# Mutating a minibinder against a DUF4145 domain-containing protein

The target is a DUF4145 domain-containing protein from Bacillota.

Target sequence: MELSQFINVADLHSKTEIEKVKIIAFYNNFLSHESDFDLDEVFNLLQSIGHPISNRSRLKGYLAKSKDFKKSTTKGKYIIVPSVKQQLQNKYGKFLINEEEILSSSEVLDQNLFLGKRGFLDKLIRQINSCYSNNCFDACAVLMRRVFEIVLILAYENKGVENEIKVNGDYVMLERIVANAVQNATLHISRSRNEYDAIRDLGNFAAHKIHFNTRKSDIDNIKQTYRVCLEELYYIAGLLK

Starting binder: GDDDWSDFSSSRYFRDLEEDLKIAFKSIERNFESYKKDFKAKNMSEEQIESREKAFKEMEKEFKELMKELREFRRN

Backbone model:
Amino acid sequence: MELSQFINVADLHSKTEIEKVKIIAFYNNFLSHESDFDLDEVFNLLQSIGHPISNRSRLKGYLAKSKDFKKSTTKGKYIIVPSVKQQLQNKYGKFLINEEEILSSSEVLDQNLFLGKRGFLDKLIRQINSCYSNNCFDACAVLMRRVFEIVLILAYENKGVENEIKVNGDYVMLERIVANAVQNATLHISRSRNEYDAIRDLGNFAAHKIHFNTRKSDIDNIKQTYRVCLEELYYIAGLLK
Amino acid sequence: GDDDWSDFSSSRYFRDLEEDLKIAFKSIERNFESYKKDFKAKNMSEEQIESREKAFKEMEKEFKELMKELREFRRN
Repeated sequence: MELSQFINVADLHSKTEIEKVKIIAFYNNFLSHESDFDLDEVFNLLQSIGHPISNRSRLKGYLAKSKDFKKSTTKGKYIIVPSVKQQLQNKYGKFLINEEEILSSSEVLDQNLFLGKRGFLDKLIRQINSCYSNNCFDACAVLMRRVFEIVLILAYENKGVENEIKVNGDYVMLERIVANAVQNATLHISRSRNEYDAIRDLGNFAAHKIHFNTRKSDIDNIKQTYRVCLEELYYIAGLLK
Repeated sequence: GDDDWSDFSSSRYFRDLEEDLKIAFKSIERNFESYKKDFKAKNMSEEQIESREKAFKEMEKEFKELMKELREFRRN
């Protein structure tokens, strides 16, 4: 998973500066396969992604006194304490899966997993992959969002709680559905609000054709999140067993 | 299949789906028209052009079938 994708799924913007350092140091160690990290490299990474540390010297002071870090045997480097590293692994390790195992360069959705459940969904999924492979990324994004909403509604209906998201017999807007879904005790959704919000924002059109310009990278950055969220919803909807 | 539509009970939901399909197909048409303008400029082979035209026709056929199915179900 690329850094830009990781900061979204980790919800980095909601974290304290010391928590940001822990998360980015963990990410950097995963990529480098090293057990220690250079603090200035972490600060530079944070700055490059728009999360600059307000006072580096002050934060260095906090880090030096923190029970969460130790000095490395390599001069000038630090180690995340094993208990904290385990907590980070338990919370974020699932997002650091080998990209070759997660991403197919030729498709958005694995048709072997998702097809064969509902005829109209099968057609929409084929169109998502066809749009992606033919560089029709605006259409791809619109269809991805629509399939997500359909399957989310089917999950409510399969669990018998669809009335929670209806007003006068009509389903509410996707924003309100997402707000209910991520906290819904009957659905038991394991994915985060931020993941659902990112998917909700797919294909969001501002009304101007000249601003309707989805890039391949916009799809690629969210593919993993979309796949895992949709797969969970397929199980909740009873489409997978 | 026709049974797949029976689970949808809201007319607003079907209206929103139809609108999204129209938007998606309009985007596909513009992409293909832009791609056609590039055929000569990029010196593409006849096989490459034919493959892209076939892909567009298949996408168009699928969207027209989906729209037809959606409209037929809404009448029930």

All structures and outcomes here are computed predictions, and none has been checked by experiment.

## Trial 1: D4E+L17F+E62S

Predicted affinity decreased with D4E+L17F+E62S. In the binder's N-terminal loop, D4 had hydrogen-bonded to the backbone of target G119 and F120; the longer glutamate only rested against target R118. F17 in helix 1 reached more of the target's hydrophobic surface, and S62 made little contact, so the lost loop bonds may have outweighed any gain.

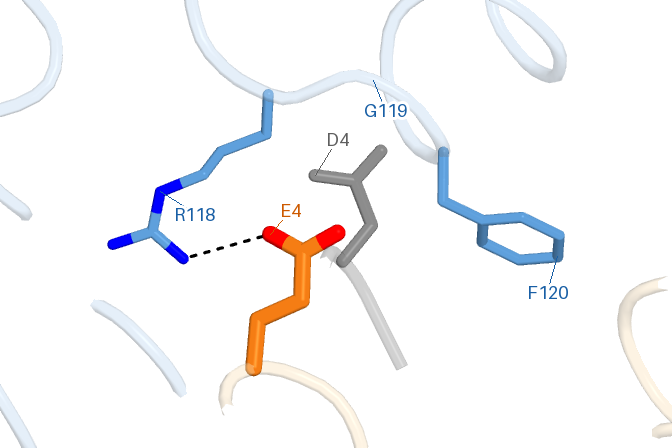
D4E near target R118, G119 and F120, with the old side chain gray, the new one orange and target residues blue. Throughout, dashed lines are the polar contacts of just the one model drawn; the description keeps to bonds found in a majority of the models.

## Trial 2: D4P+D20Y+F63Y

D4P+D20Y+F63Y was inferior to the starting design by the score. Proline also gave up the loop's hydrogen bonds. In helix 1, Y20 replaced a salt bridge to target R146 with a hydrogen bond and packing, while Y63 in helix 2 drew away from target Q127. Any of these could have contributed.

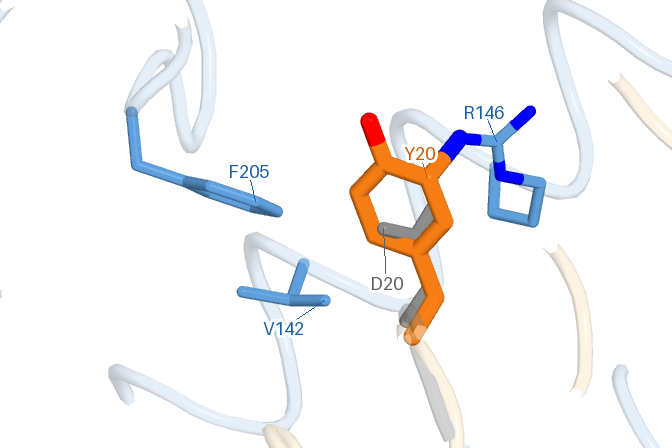
D20Y beside target V142, R146 and F205.

## Trial 3: S9R+L21P+N31H+M59H

S9R+L21P+N31H+M59H was expected to be a much weaker binder, and no reliable complex emerged. Proline at 21 could have disrupted helix 1, but the histidines also replaced two residues that met the target around C131, N135 and C136.

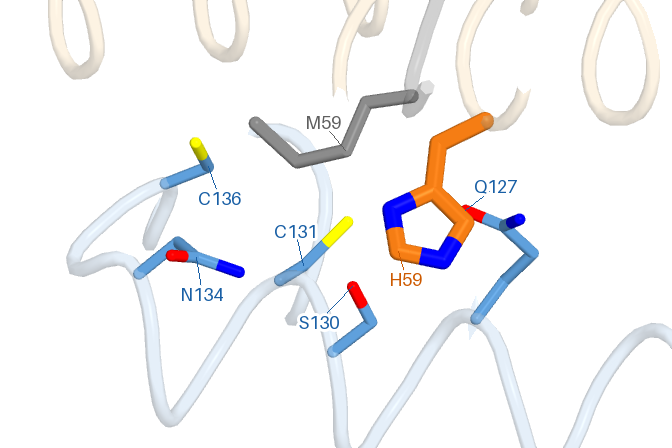
M59H with target C131, N134 and C136.

## Trial 4: R52M+M59Q+F63Y

With R52M+M59Q+F63Y, all in helix 2, predicted affinity decreased. M52 made no lasting contact. Q59 traded packing against target C131 and N134 for a hydrogen bond to S130, Y63 bonded to target Q127, and the binder shifted. The new polar bonds apparently did not compensate for lost packing.

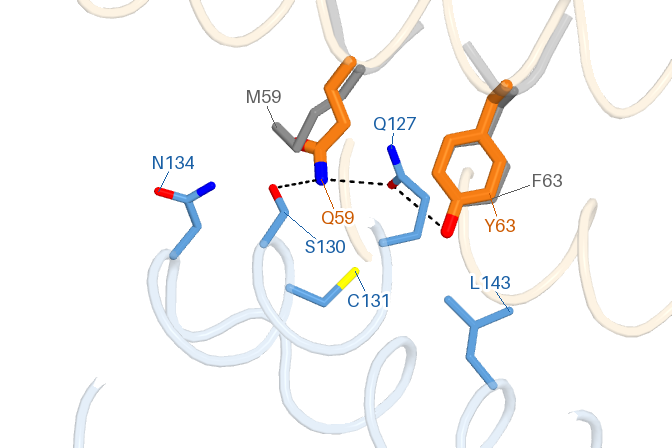
M59Q+F63Y near target Q127, S130, C131 and N134.

## Trial 5: N31V+Q48E

N31V+Q48E was superior by the score and became the current lead. In helix 1, V31 lost asparagine's hydrogen bond to the backbone of target N135 but still lay against C136, a plausible partner for a nonpolar side chain. Binder R30 gained a salt bridge to target D138. Position 48 stayed clear of the target, though its contribution was not tested separately.

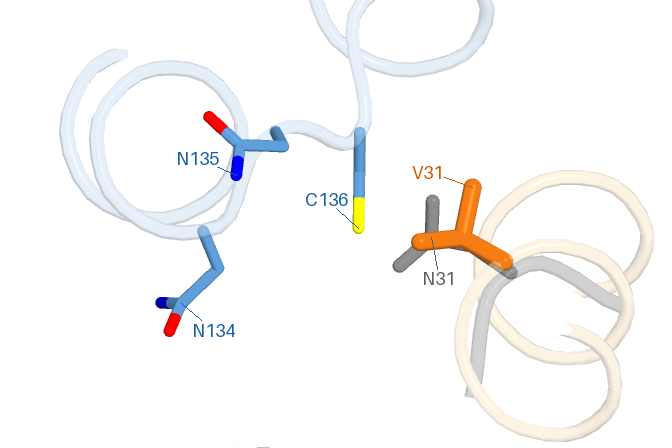
N31V beside target N135 and C136.

## Trial 6: L17V+A24L+E62W

Predicted affinity decreased sharply for L17V+A24L+E62W, which could not be placed confidently on the target. In the current lead, L17 contacted target F120 and R146, A24 sat against A139 and L143, and E62 hydrogen-bonded to Q127. Crowding at 24 or 62, or shorter reach at 17, might have been responsible.

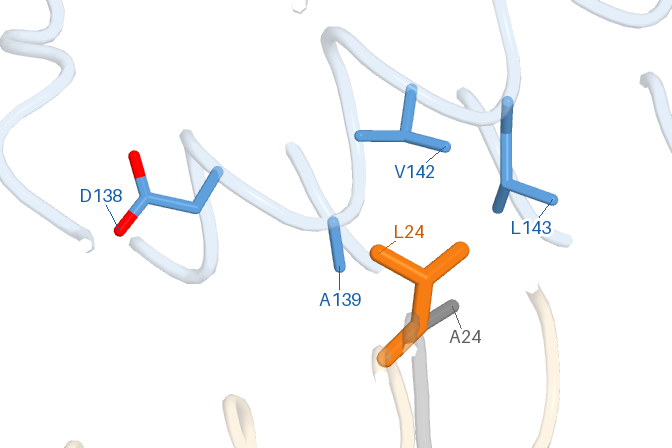
A24L with target A139, V142 and L143.

## Trial 7: D3F+D7E+Y13L+E62A

D3F+D7E+Y13L+E62A was expected to be a stronger binder and took over as the current lead. Where D3 had made no stable contact, F3 settled against target I150 and L154, perhaps burying more hydrophobic surface. L13 kept tyrosine's contacts with target E149 and I153, and A62 packed against target Q127 instead of hydrogen-bonding to it. The gain came even though E7 lost the salt bridge to target R118 and approached the like-charged E157.

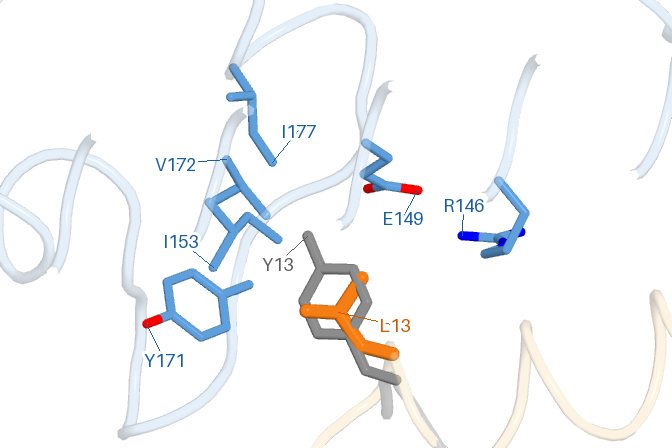
Y13L beside target E149 and I153.

## Trial 8: E7R+D16N+A24G

E7R+D16N+A24G left predicted affinity about the same, and the current lead stayed. R7 turned the likely repulsion from target E157 into a salt bridge, and N16 leaned on target R146. However, G24 lost alanine's packing, and binder R12 lost its bonds to target E149 and V172. Gains and losses may have cancelled.

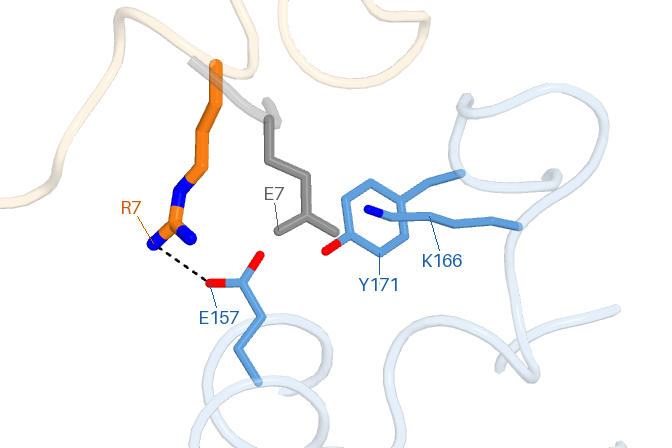
E7R near target E157, K166 and Y171.

## Trial 9: W5Y+L13W+D16W+L66V

By the score, W5Y+L13W+D16W+L66V was far inferior. Y5 still met target F120, and the helix 1 tryptophans added contacts: W13 with target I150 and W16 with M173. Yet binder R12 moved from target E149 and V172 to D170, possibly displaced by their bulk, while the shorter V66 no longer reached target L124.

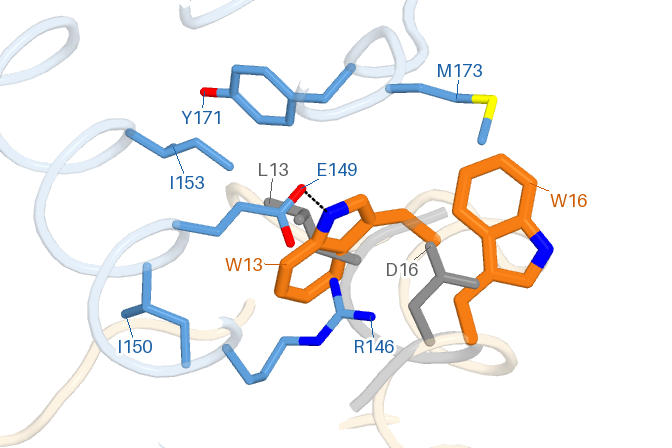
L13W+D16W among target E149, I150, I153 and M173.

## Trial 10: S11P+E33D

S11P+E33D was comparable by the score and was not kept. Position 11 only grazed target D170, and position 33 stayed out of the interface. Proline is often tolerated at the start of a helix, which may explain why it fitted here.

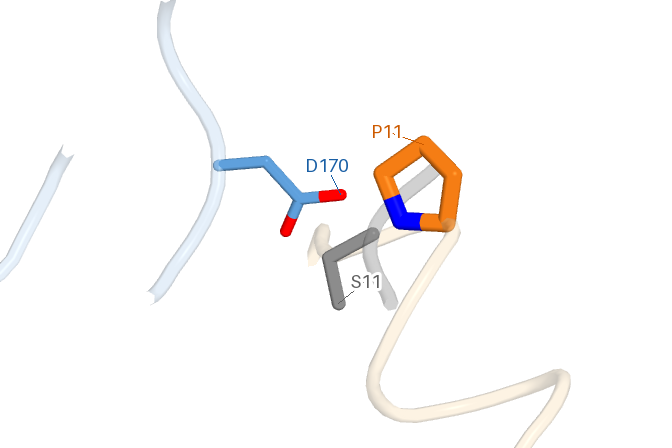
S11P near target D170.

## Trial 11: D4G+E60L

Predicted affinity held roughly steady with D4G+E60L, so the current lead remained. D4 had no stable target contact in that design, leaving glycine little to lose, and the G4 backbone hydrogen-bonded to target R118. Neither side chain at 60 engaged the target.

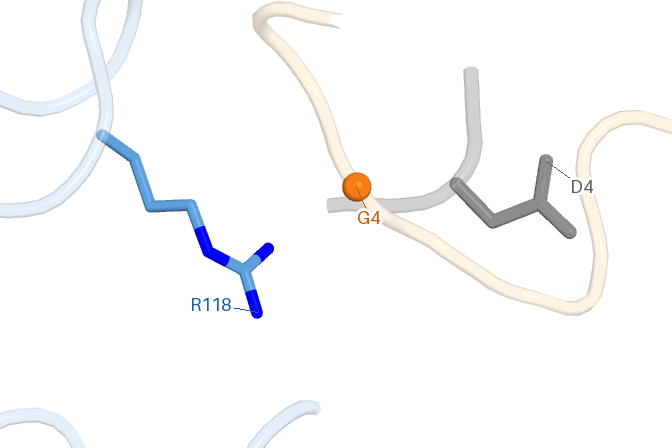
D4G beside target R118.

## Trial 12: R15E+D16N+M59N+L70R

R15E+D16N+M59N+L70R was expected to bind much more weakly. Positions 15 and 16 made little contact before or after. In helix 2, N59 exchanged methionine's packing for a hydrogen bond to target S130, as glutamine had, and R70 lost leucine's contact with target F120. Removing these two hydrophobic side chains was the likeliest cause.

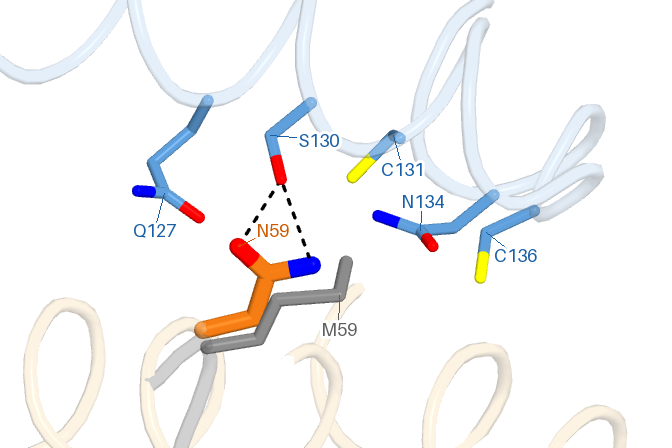
M59N near target S130, C131 and N134.

## Trial 13: L13V+D16E+S27V

L13V+D16E+S27V, all in helix 1, brought no clear change in predicted affinity and was not carried forward. V13 kept only its contact with target I153. E16 formed a salt bridge to target R146 but also neared E149. V27 gained packing against target C136, D138, A139 and F212, while binder A24 and I28 lost contacts, suggesting an even trade.

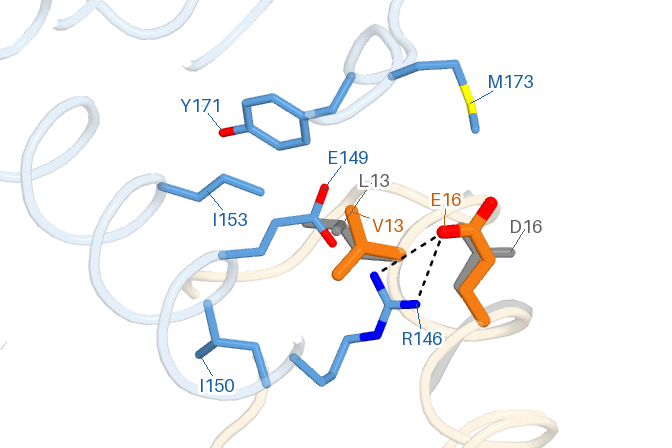
L13V+D16E near target R146, E149 and I153.

## Trial 14: R12Y+L21Q+F63Y+L66K

R12Y+L21Q+F63Y+L66K was far inferior by the score, with no dependable binding arrangement. Tyrosine could not reproduce R12's salt bridge to target E149. Binder L66 had packed against target F120, K123 and L124, so lysine there risked both buried charge and repulsion. Q21 and Y63 added further polarity, leaving the cause unresolved.

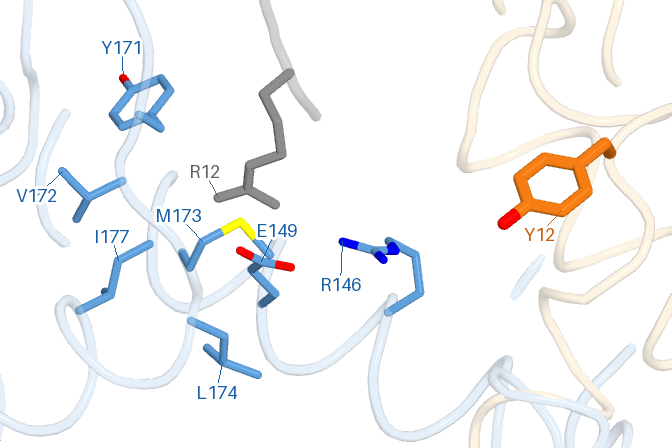
R12Y with target R146, E149, V172 and M173.

## Trial 15: W5L+F8I+M67I

Predicted affinity increased with W5L+F8I+M67I, which became the current lead. L5 kept the contact with target F120 and added I150. F8 had made no stable contact in the previous lead, whereas I8 nestled against target I153, L154 and Y171. I67, like the methionine before it, stayed off the target. Smaller aliphatic side chains may have let the loop sit more snugly, as binder F3 and D4 also picked up contacts.

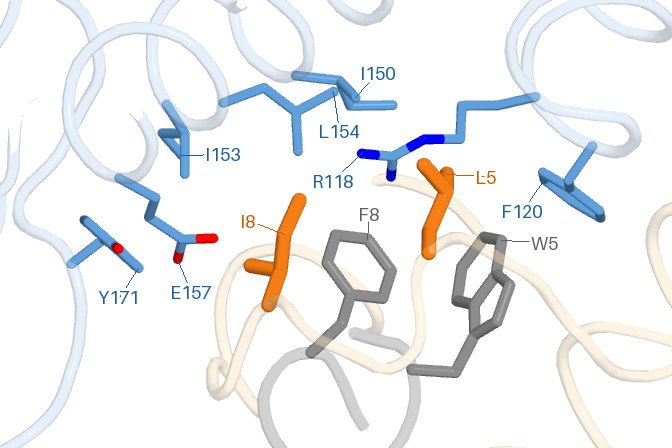
F8I+W5L among target F120, I150, I153, L154 and Y171.

## The best design

The design from trial 15 was the best overall and was expected to be a much stronger binder than the start. It carried D3F+W5L+D7E+F8I+Y13L+N31V+Q48E+E62A+M67I.

Final binder: GDFDLSEISSSRLFRDLEEDLKIAFKSIERVFESYKKDFKAKNMSEEEIESREKAFKEMEKAFKELIKELREFRRN

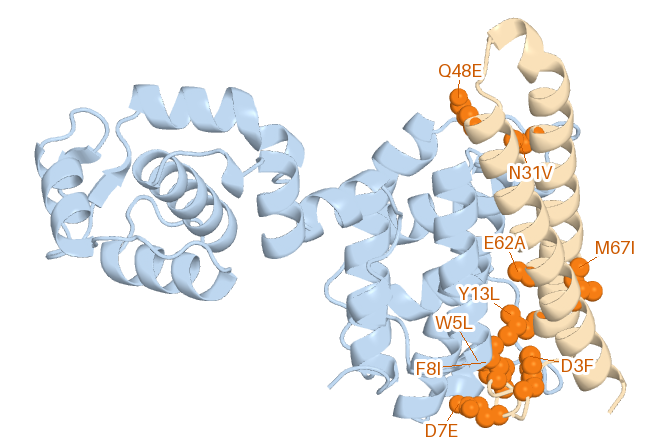
The whole final complex, with the target pale blue, the binder pale orange and side chains that differ from the start as orange spheres.

## What this target wants from a binder

Because mutations came in groups, these preferences are inferences. The predictions favored hydrophobic cover for target F120, L124, I150, I153 and L154, supplied by binder F3, L5, I8, L13, L17 and L66. Medium aliphatic side chains suited positions 5, 8 and 13. A second patch around target C131, C136, A139 and L143 favored nonpolar I28, V31, M59 and F63, with a small residue at 24.

Polar contacts framed these patches. In the final model, binder D4 hydrogen-bonded to the backbone of target G119 and F120, while binder E7, R12, D20 and E69 formed salt bridges with target R118, E149, R146 and K123, respectively.

The predictions argued against polar replacements at 21, 59, 63, 66 and 70, proline within helix 1 beyond its first turn, and bulky additions at 13, 16, 24 or 62. They favored keeping the hydrophobic patches covered over gaining an extra hydrogen bond.